# A helical minibinder against ferredoxin

The target, ferredoxin: MAFQRVGLSTRLFDRRPAVVTWVQGRPVLVARVEGQLYAIEAVCAHMGCVLLTETDGYRAVCPAHGAAYDLRTGALLQPAAVHPERSCGESNLSLPLPTYPARDVDGFLEVDLGG

The starting binder, 92 residues long: NLKKRKKELEAMMKKLEKLAESISEKTSKKSLLEALKKLLSKDWAKDLRKQVSEAKNMHQAYFYIMHHYYRLINMRDEVEFDIEEEEAKAAQ

The two are predicted to dock like this:
Amino acid sequence: MAFQRVGLSTRLFDRRPAVVTWVQGRPVLVARVEGQLYAIEAVCAHMGCVLLTETDGYRAVCPAHGAAYDLRTGALLQPAAVHPERSCGESNLSLPLPTYPARDVDGFLEVDLGG
Amino acid sequence: NLKKRKKELEAMMKKLEKLAESISEKTSKKSLLEALKKLLSKDWAKDLRKQVSEAKNMHQAYFYIMHHYYRLINMRDEVEFDIEEEEAKAAQ
């Protein structure tokens, strides 16, 4: 597996600390923190179909219920405040969340989904 | 025209946000697909309508709608940067 160009300019991070995008059909949250890019699975492990869309420093945060994950490791940092009322039929019980290498190549975002 | 493109993207963002807020366990796939046809232009909504038609349940349909909503946000911000670049060039 190799780095893939995601089709987004890294200048987007001048406006917001994080963006959500799809890479090979998987939702990925990409954040820039202290000049470095981090990519993490955007599906909240607790609910299985709720997107992680926000960050607070090195924390990826589920806006629905407040679960938080470490952008660098995928480790659960804060459990959800309430149990979800919705389910996509399958829960994601796997922790830590997958993280992926991300980089800026000539102003464009690249992500390596690995294997 | 970039400013027109920006306004089109913002209108689509609002339509998708409103649609996502209206989804409940009582929402039928048929009614959702009809709403998508009415709210969105044919061209860019084609993939979303296909994904929704193939969704296994309403939660998965909601997930696809939110996916496209965040795609629109990214596209809208890219257009905003292009506008800013053109305006900076014209001021030289």

The binder lays its fourth helix across two kinds of target surface. One is largely apolar, formed by V20, W22, P27, V43, C49 and L51. The other is basic, with R11, R15 and R16 standing beside L8 and L12. All structures and binding outcomes here come from computation, not measurement. Each variant is built on, and compared with, the best design so far, called the template.

## The arginine cluster and the apolar patch

Swapped into the starting template, D77W, E78D and D82W are predicted to impair binding severely. The original acids form salt bridges, D77 with target R16, and E78 and D82 with target R11. The variant cannot be placed reliably, but removing two charges and shortening the third side chain plausibly spoils the match to this basic surface.

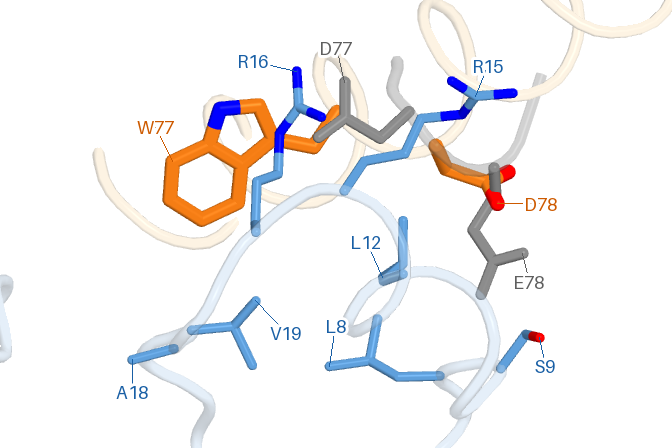
E78D and D77W near target S9, L12, R15 and R16, with old side chains gray, new ones orange and target residues blue. The close-ups each come from a single predicted structure, whose polar contacts are dashed; only those that persist from model to model count as bonds in the text.

Against the template, the variant with N57F, F63N, D77P and F81I loses heavily on predicted affinity. No dependable binding mode emerges. It gives up the N57 side chain that hydrogen-bonds to the target's C88 backbone, two packing rings and the D77 charge, and proline probably disturbs the helix. The blame cannot be apportioned.

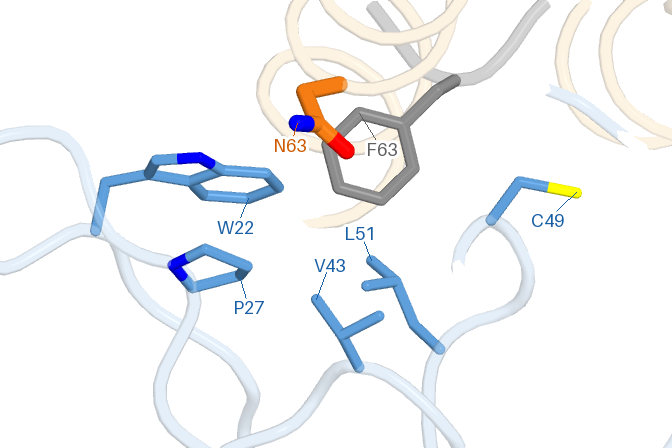
F63N among target W22, P27, V43, C49 and L51.

For F63M alone, the computed outcome is improved binding, and this becomes the template. Phenylalanine lies against target P27, V43, C49 and L51, whereas methionine keeps only L51. Nearby, binder H59 gains a hydrogen bond to the target's G48 backbone and binder Y70 reaches target W22, though other hydrogen bonds are lost. Perhaps the flexible side chain lets the helix settle better.

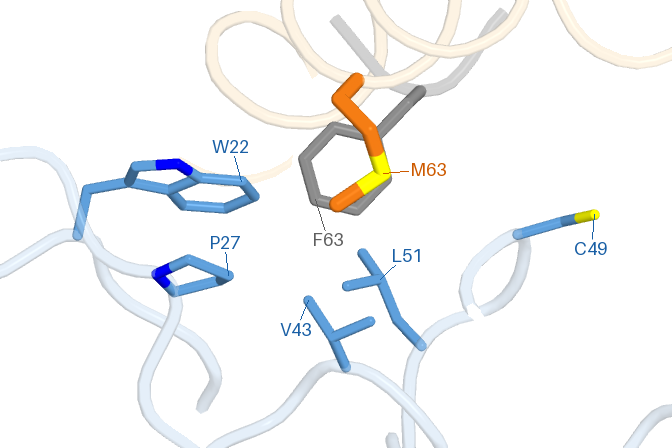
F63M beside target P27, V43, C49 and L51.

According to the prediction, H59W with E78I makes the binder about as good at holding the target, and the template stays. Tryptophan trades the hydrogen bond for packing against target V43, G48, C49 and G89. Isoleucine keeps contact with target L12 but loses glutamate's bonds to S9 and R11. Either both substitutions are tolerated or their effects cancel.

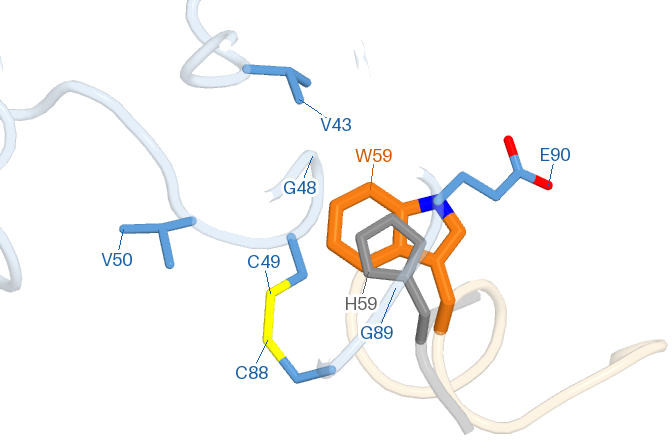
H59W near target V43, G48, C49 and G89.

With E8A, D47E, H59A and Y70E, modelled binding weakens sharply. Binder positions 8 and 47 make no lasting target contact, and A59 exchanges the bond to target G48 for contact with C88. Y70 covers target V20, W22, L51 and T53, while glutamate retains only V20. A charge on that apolar surface is the natural suspect, though it is not isolated here.

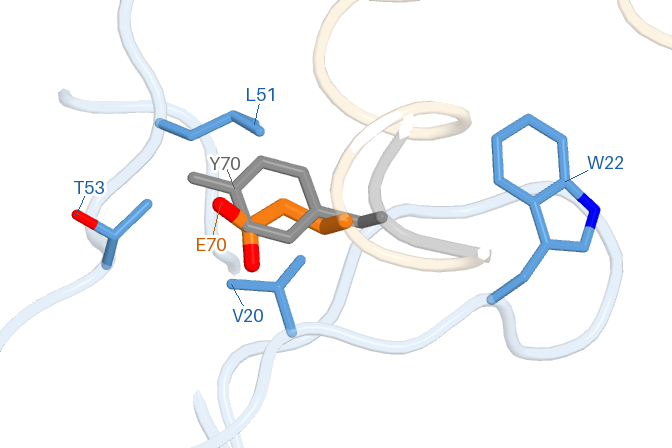
Y70E facing target V20, W22, L51 and T53.

## Around target R15 and R16

Set R76L against the template, and the two are predicted to bind about equally, so arginine stays. Binder R76 sits near target R16, and leucine removes that pairing of like charges without making a steady contact of its own. The repulsion apparently costs little.

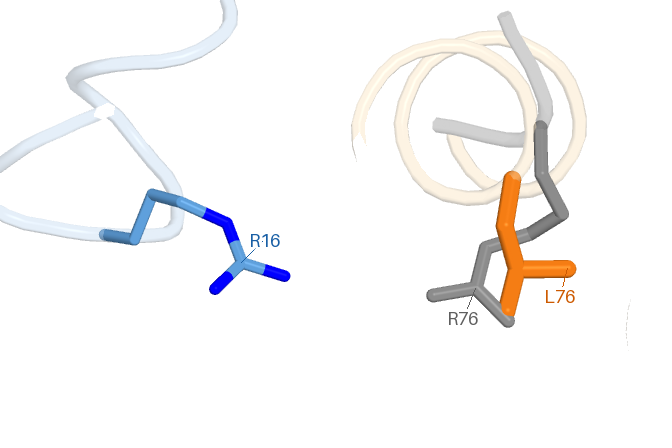
R76L beside target R16.

Introduced together, F81M and E84L boost predicted binding, and both are carried forward. Methionine keeps the ring's contacts with target R11 and R15 but not L12. Leucine only grazes target R15, where glutamate made a salt bridge. The contacts mostly show losses and do not explain the gain.

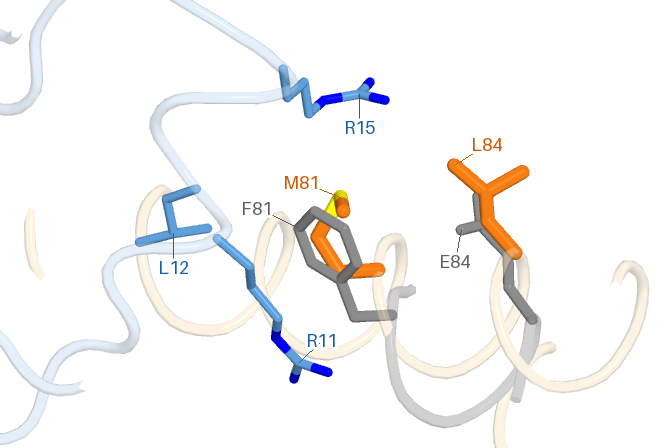
F81M and E84L alongside target R11, L12 and R15.

## The strand surface and its flanks

Tested alone against the template, Y70E loses badly on computed affinity. Glutamate still touches target V20 and W22 but gives up L51 and T53. This time the cause is isolated. The likely reason is that tyrosine covers an apolar surface, whereas a carboxylate must shed water there with no compensating charge.

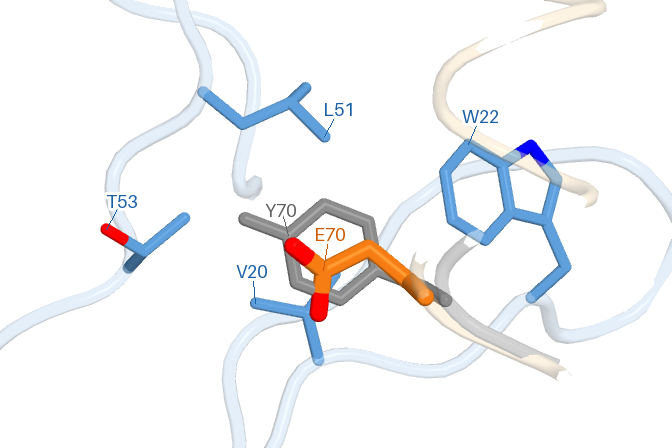
Y70E with target V20, W22, L51 and T53.

The predicted result of E25D, M63Q, E78R and M81H is a large loss of binding, with no trustworthy placement of the binder. In the template, E25 only brushes target S87, M63 rests on target P27 and L51, and E78 and M81 both meet target R11. Arginine at 78 would bring positive charge to that basic region, and the methionine replacements are more polar. Any of these could contribute.

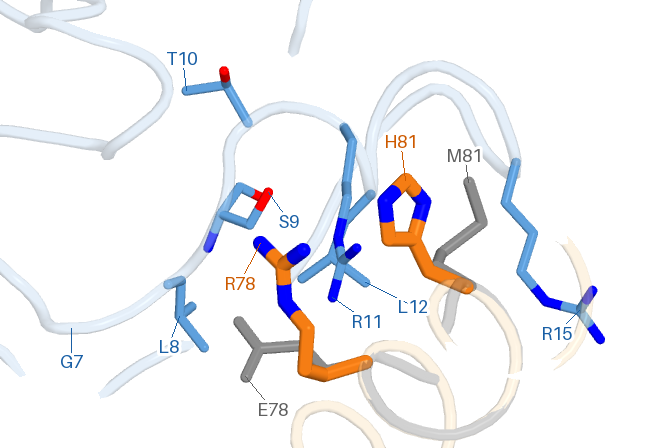
M81H and E78R, laid onto the earlier design's pose, near target S9, R11, L12 and R15.

In the model, K50A, H59A, R71E and I73R make the binder better at holding the target, and all four enter the template. Alanine meets target C88, where histidine had only skimmed G48. R73 lies along target R16 despite their like charges, making fuller contact than isoleucine did. Positions 50 and 71 have no steady partner, while binder M63 gains target C49. No single substitution can take the credit.

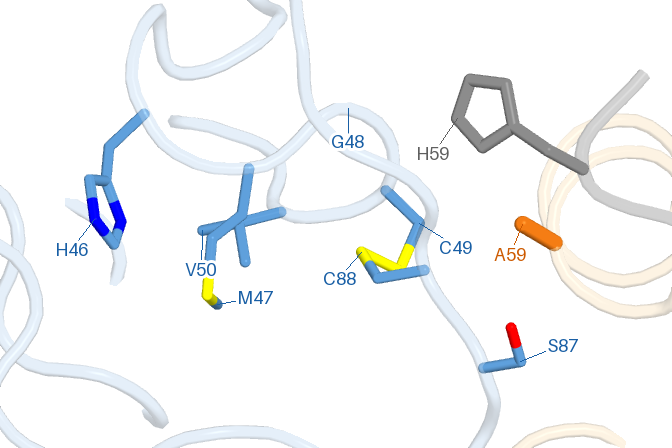
H59A near target G48, C49, S87 and C88.

With H67V, H68D and E78M, predicted binding improves, and the template takes all three. H67 touched only target W22, but valine also reaches P27 and L51. D68 adds a hydrogen bond to target W22 from a previously idle position. Methionine replaces glutamate's hydrogen bonds with packing across target L8, S9 and L12. Elsewhere, binder Q51 meets target W22, and binder I23 makes a backbone hydrogen bond with target R86. Better apolar coverage in both regions is a reasonable reading.

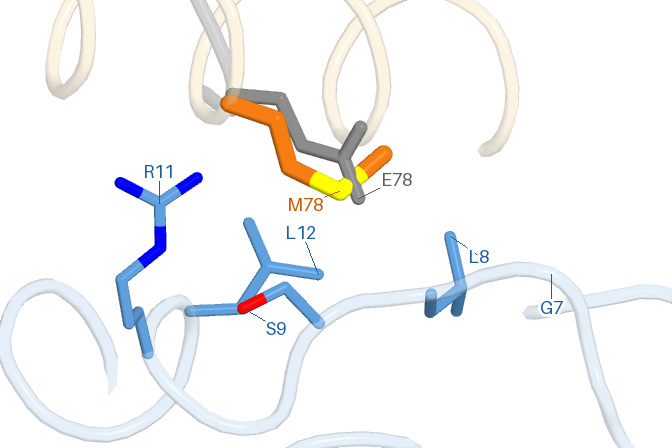
E78M among target L8, S9, R11 and L12.

## Target W22 and the R86 loop

Compared with the template, the variant carrying Y62V, Y64R and V67L is expected to bind much more weakly. Y62 leans on target R86 and Y64 on target W22, and neither replacement holds a contact. The backbone hydrogen bonds from binder A20 and I23 to target R86 also go. Leucine keeps valine's partners, so the lost tyrosines look the likelier cause, although extra bulk at 67 may matter.

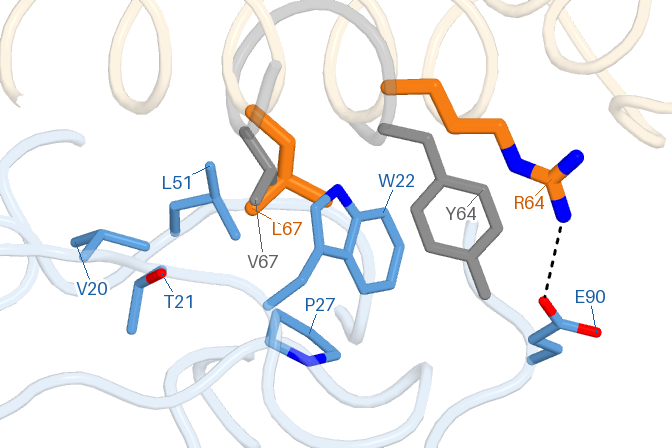
V67L and Y64R near target W22, P27, L51 and E90.

Placed in the template, A20L, E21Q, Y62W and D77S greatly impair modelled binding. The first three positions all lose touch with target R86. Serine still hydrogen-bonds with target R15 and R16, but cannot replace the salt bridges that aspartate makes to both. The binder shifts, perhaps because it is loosened in two places at once.

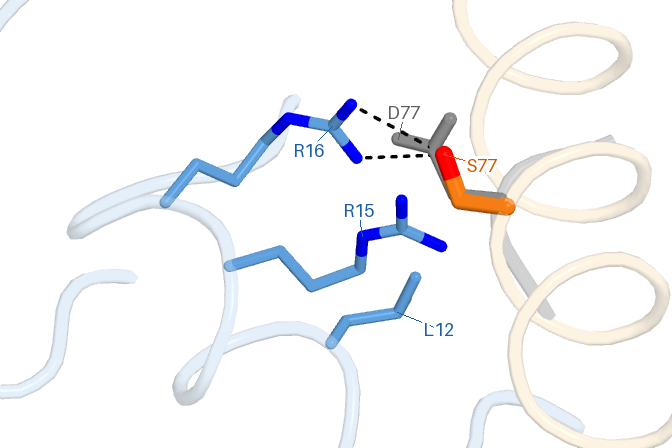
D77S beside target L12, R15 and R16.

## From the arginines across to target G48

For A59L, E71I, R76Q and D77N, the computed outcome is a steep loss of binding, and the binder's position becomes uncertain. In the template, A59 tucks against target C49, R86 and C88, and E71 now hydrogen-bonds to target T21. Leucine may crowd the first site, and isoleucine cannot make that side-chain bond. Removing the R76 charge near target R15 and R16 does not rescue a variant that also lacks the D77 charge.

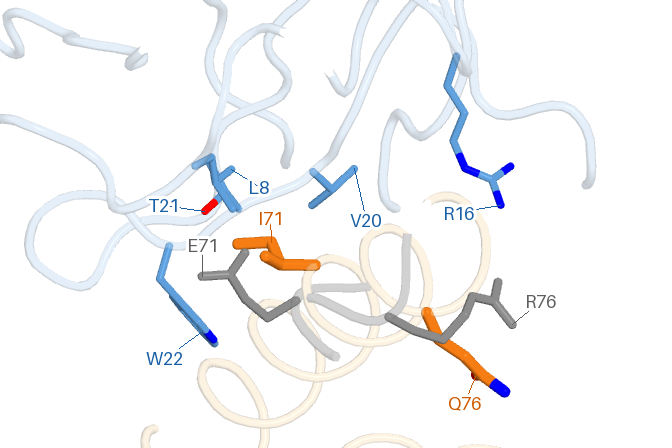
E71I and R76Q, laid onto the earlier design's pose, near target R16, V20, T21 and W22.

Against the template, the V67H, R73E and M78E variant loses by a wide margin on predicted affinity. E73 turns a like-charge pairing into a salt bridge with target R16. However, H67 gives up target P27 and L51, and E78 swaps its packing on target L8, S9 and L12 for hydrogen bonds. The two reversions suggest that apolar contact here is worth more than the added polar bonds.

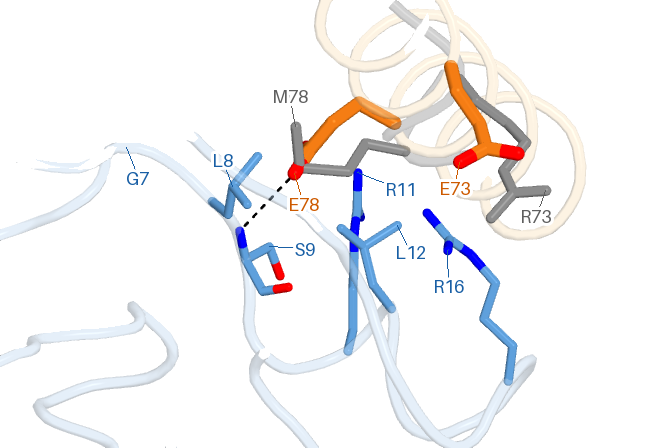
M78E and R73E near target L8, S9, L12 and R16.

By the prediction, M63S with D82Y leaves the binder's hold about unchanged, so neither is kept. Serine retains target V43, loses C49 and L51, and hydrogen-bonds to the G48 backbone. Tyrosine forfeits the salt bridge to target R11. Binder Q60 gains contacts with target A45 and G48, which may offset the loss of several at target R86.

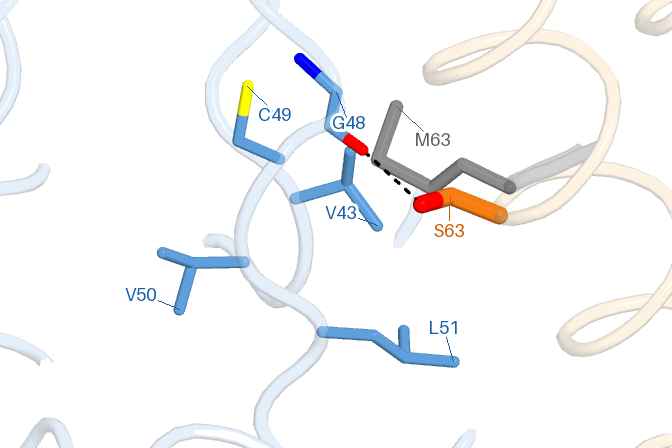
M63S among target V43, G48, C49 and L51.

## What this ferredoxin wants from a binder

The best design overall is the one reached with H67V, H68D and E78M: NLKKRKKELEAMMKKLEKLAESISEKTSKKSLLEALKKLLSKDWAKDLRAQVSEAKNMAQAYMYIMVDYYELRNMRDMVEMDILEEEAKAAQ

It also carries K50A, H59A, F63M, R71E, I73R, F81M and E84L. Its interface is modelled with confidence, and it is predicted to bind far better than the starting design.

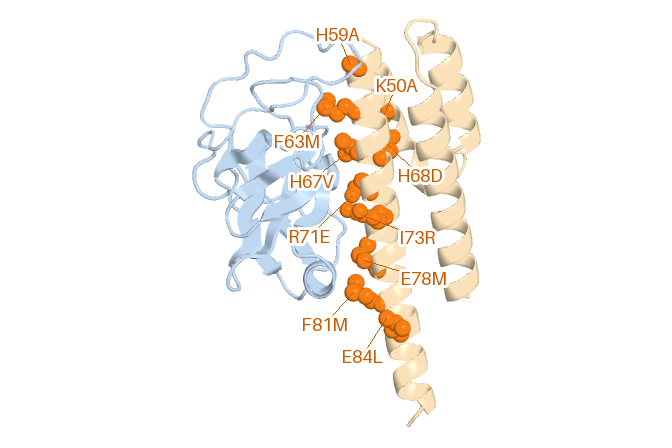
The final complex, with the target pale blue, the binder pale orange and side chains that differ from the start as orange spheres.

The predictions favor a helix that covers the target's apolar surface and offers an acid to its arginines. The clearest case is tyrosine at binder position 70, over target V20 and T53, where glutamate alone is very costly. At 63, methionine is preferred to phenylalanine, although the serine variant suggests that an apolar side chain is not essential.

Evidence from combined substitutions is less direct. It favors valine at 67 against target W22, P27 and L51, aspartate at 68 bonding to target W22, and methionines at 78 and 81 around target L12. It also supports keeping alanine at 59, the tyrosines at 62 and 64, and aspartate at 77 opposite target R15 and R16. Every variant that replaces D77 fares far worse, though none replaces it alone.

Other charges seem to matter less, since the salt bridges from binder positions 82 and 84 can be given up, and arginines at 73 and 76 are tolerated. The predictions argue against putting an acid on the apolar patch at 70, stripping away the tyrosines, neutralizing position 77, or trading the packing at 67 and 78 for polar side chains.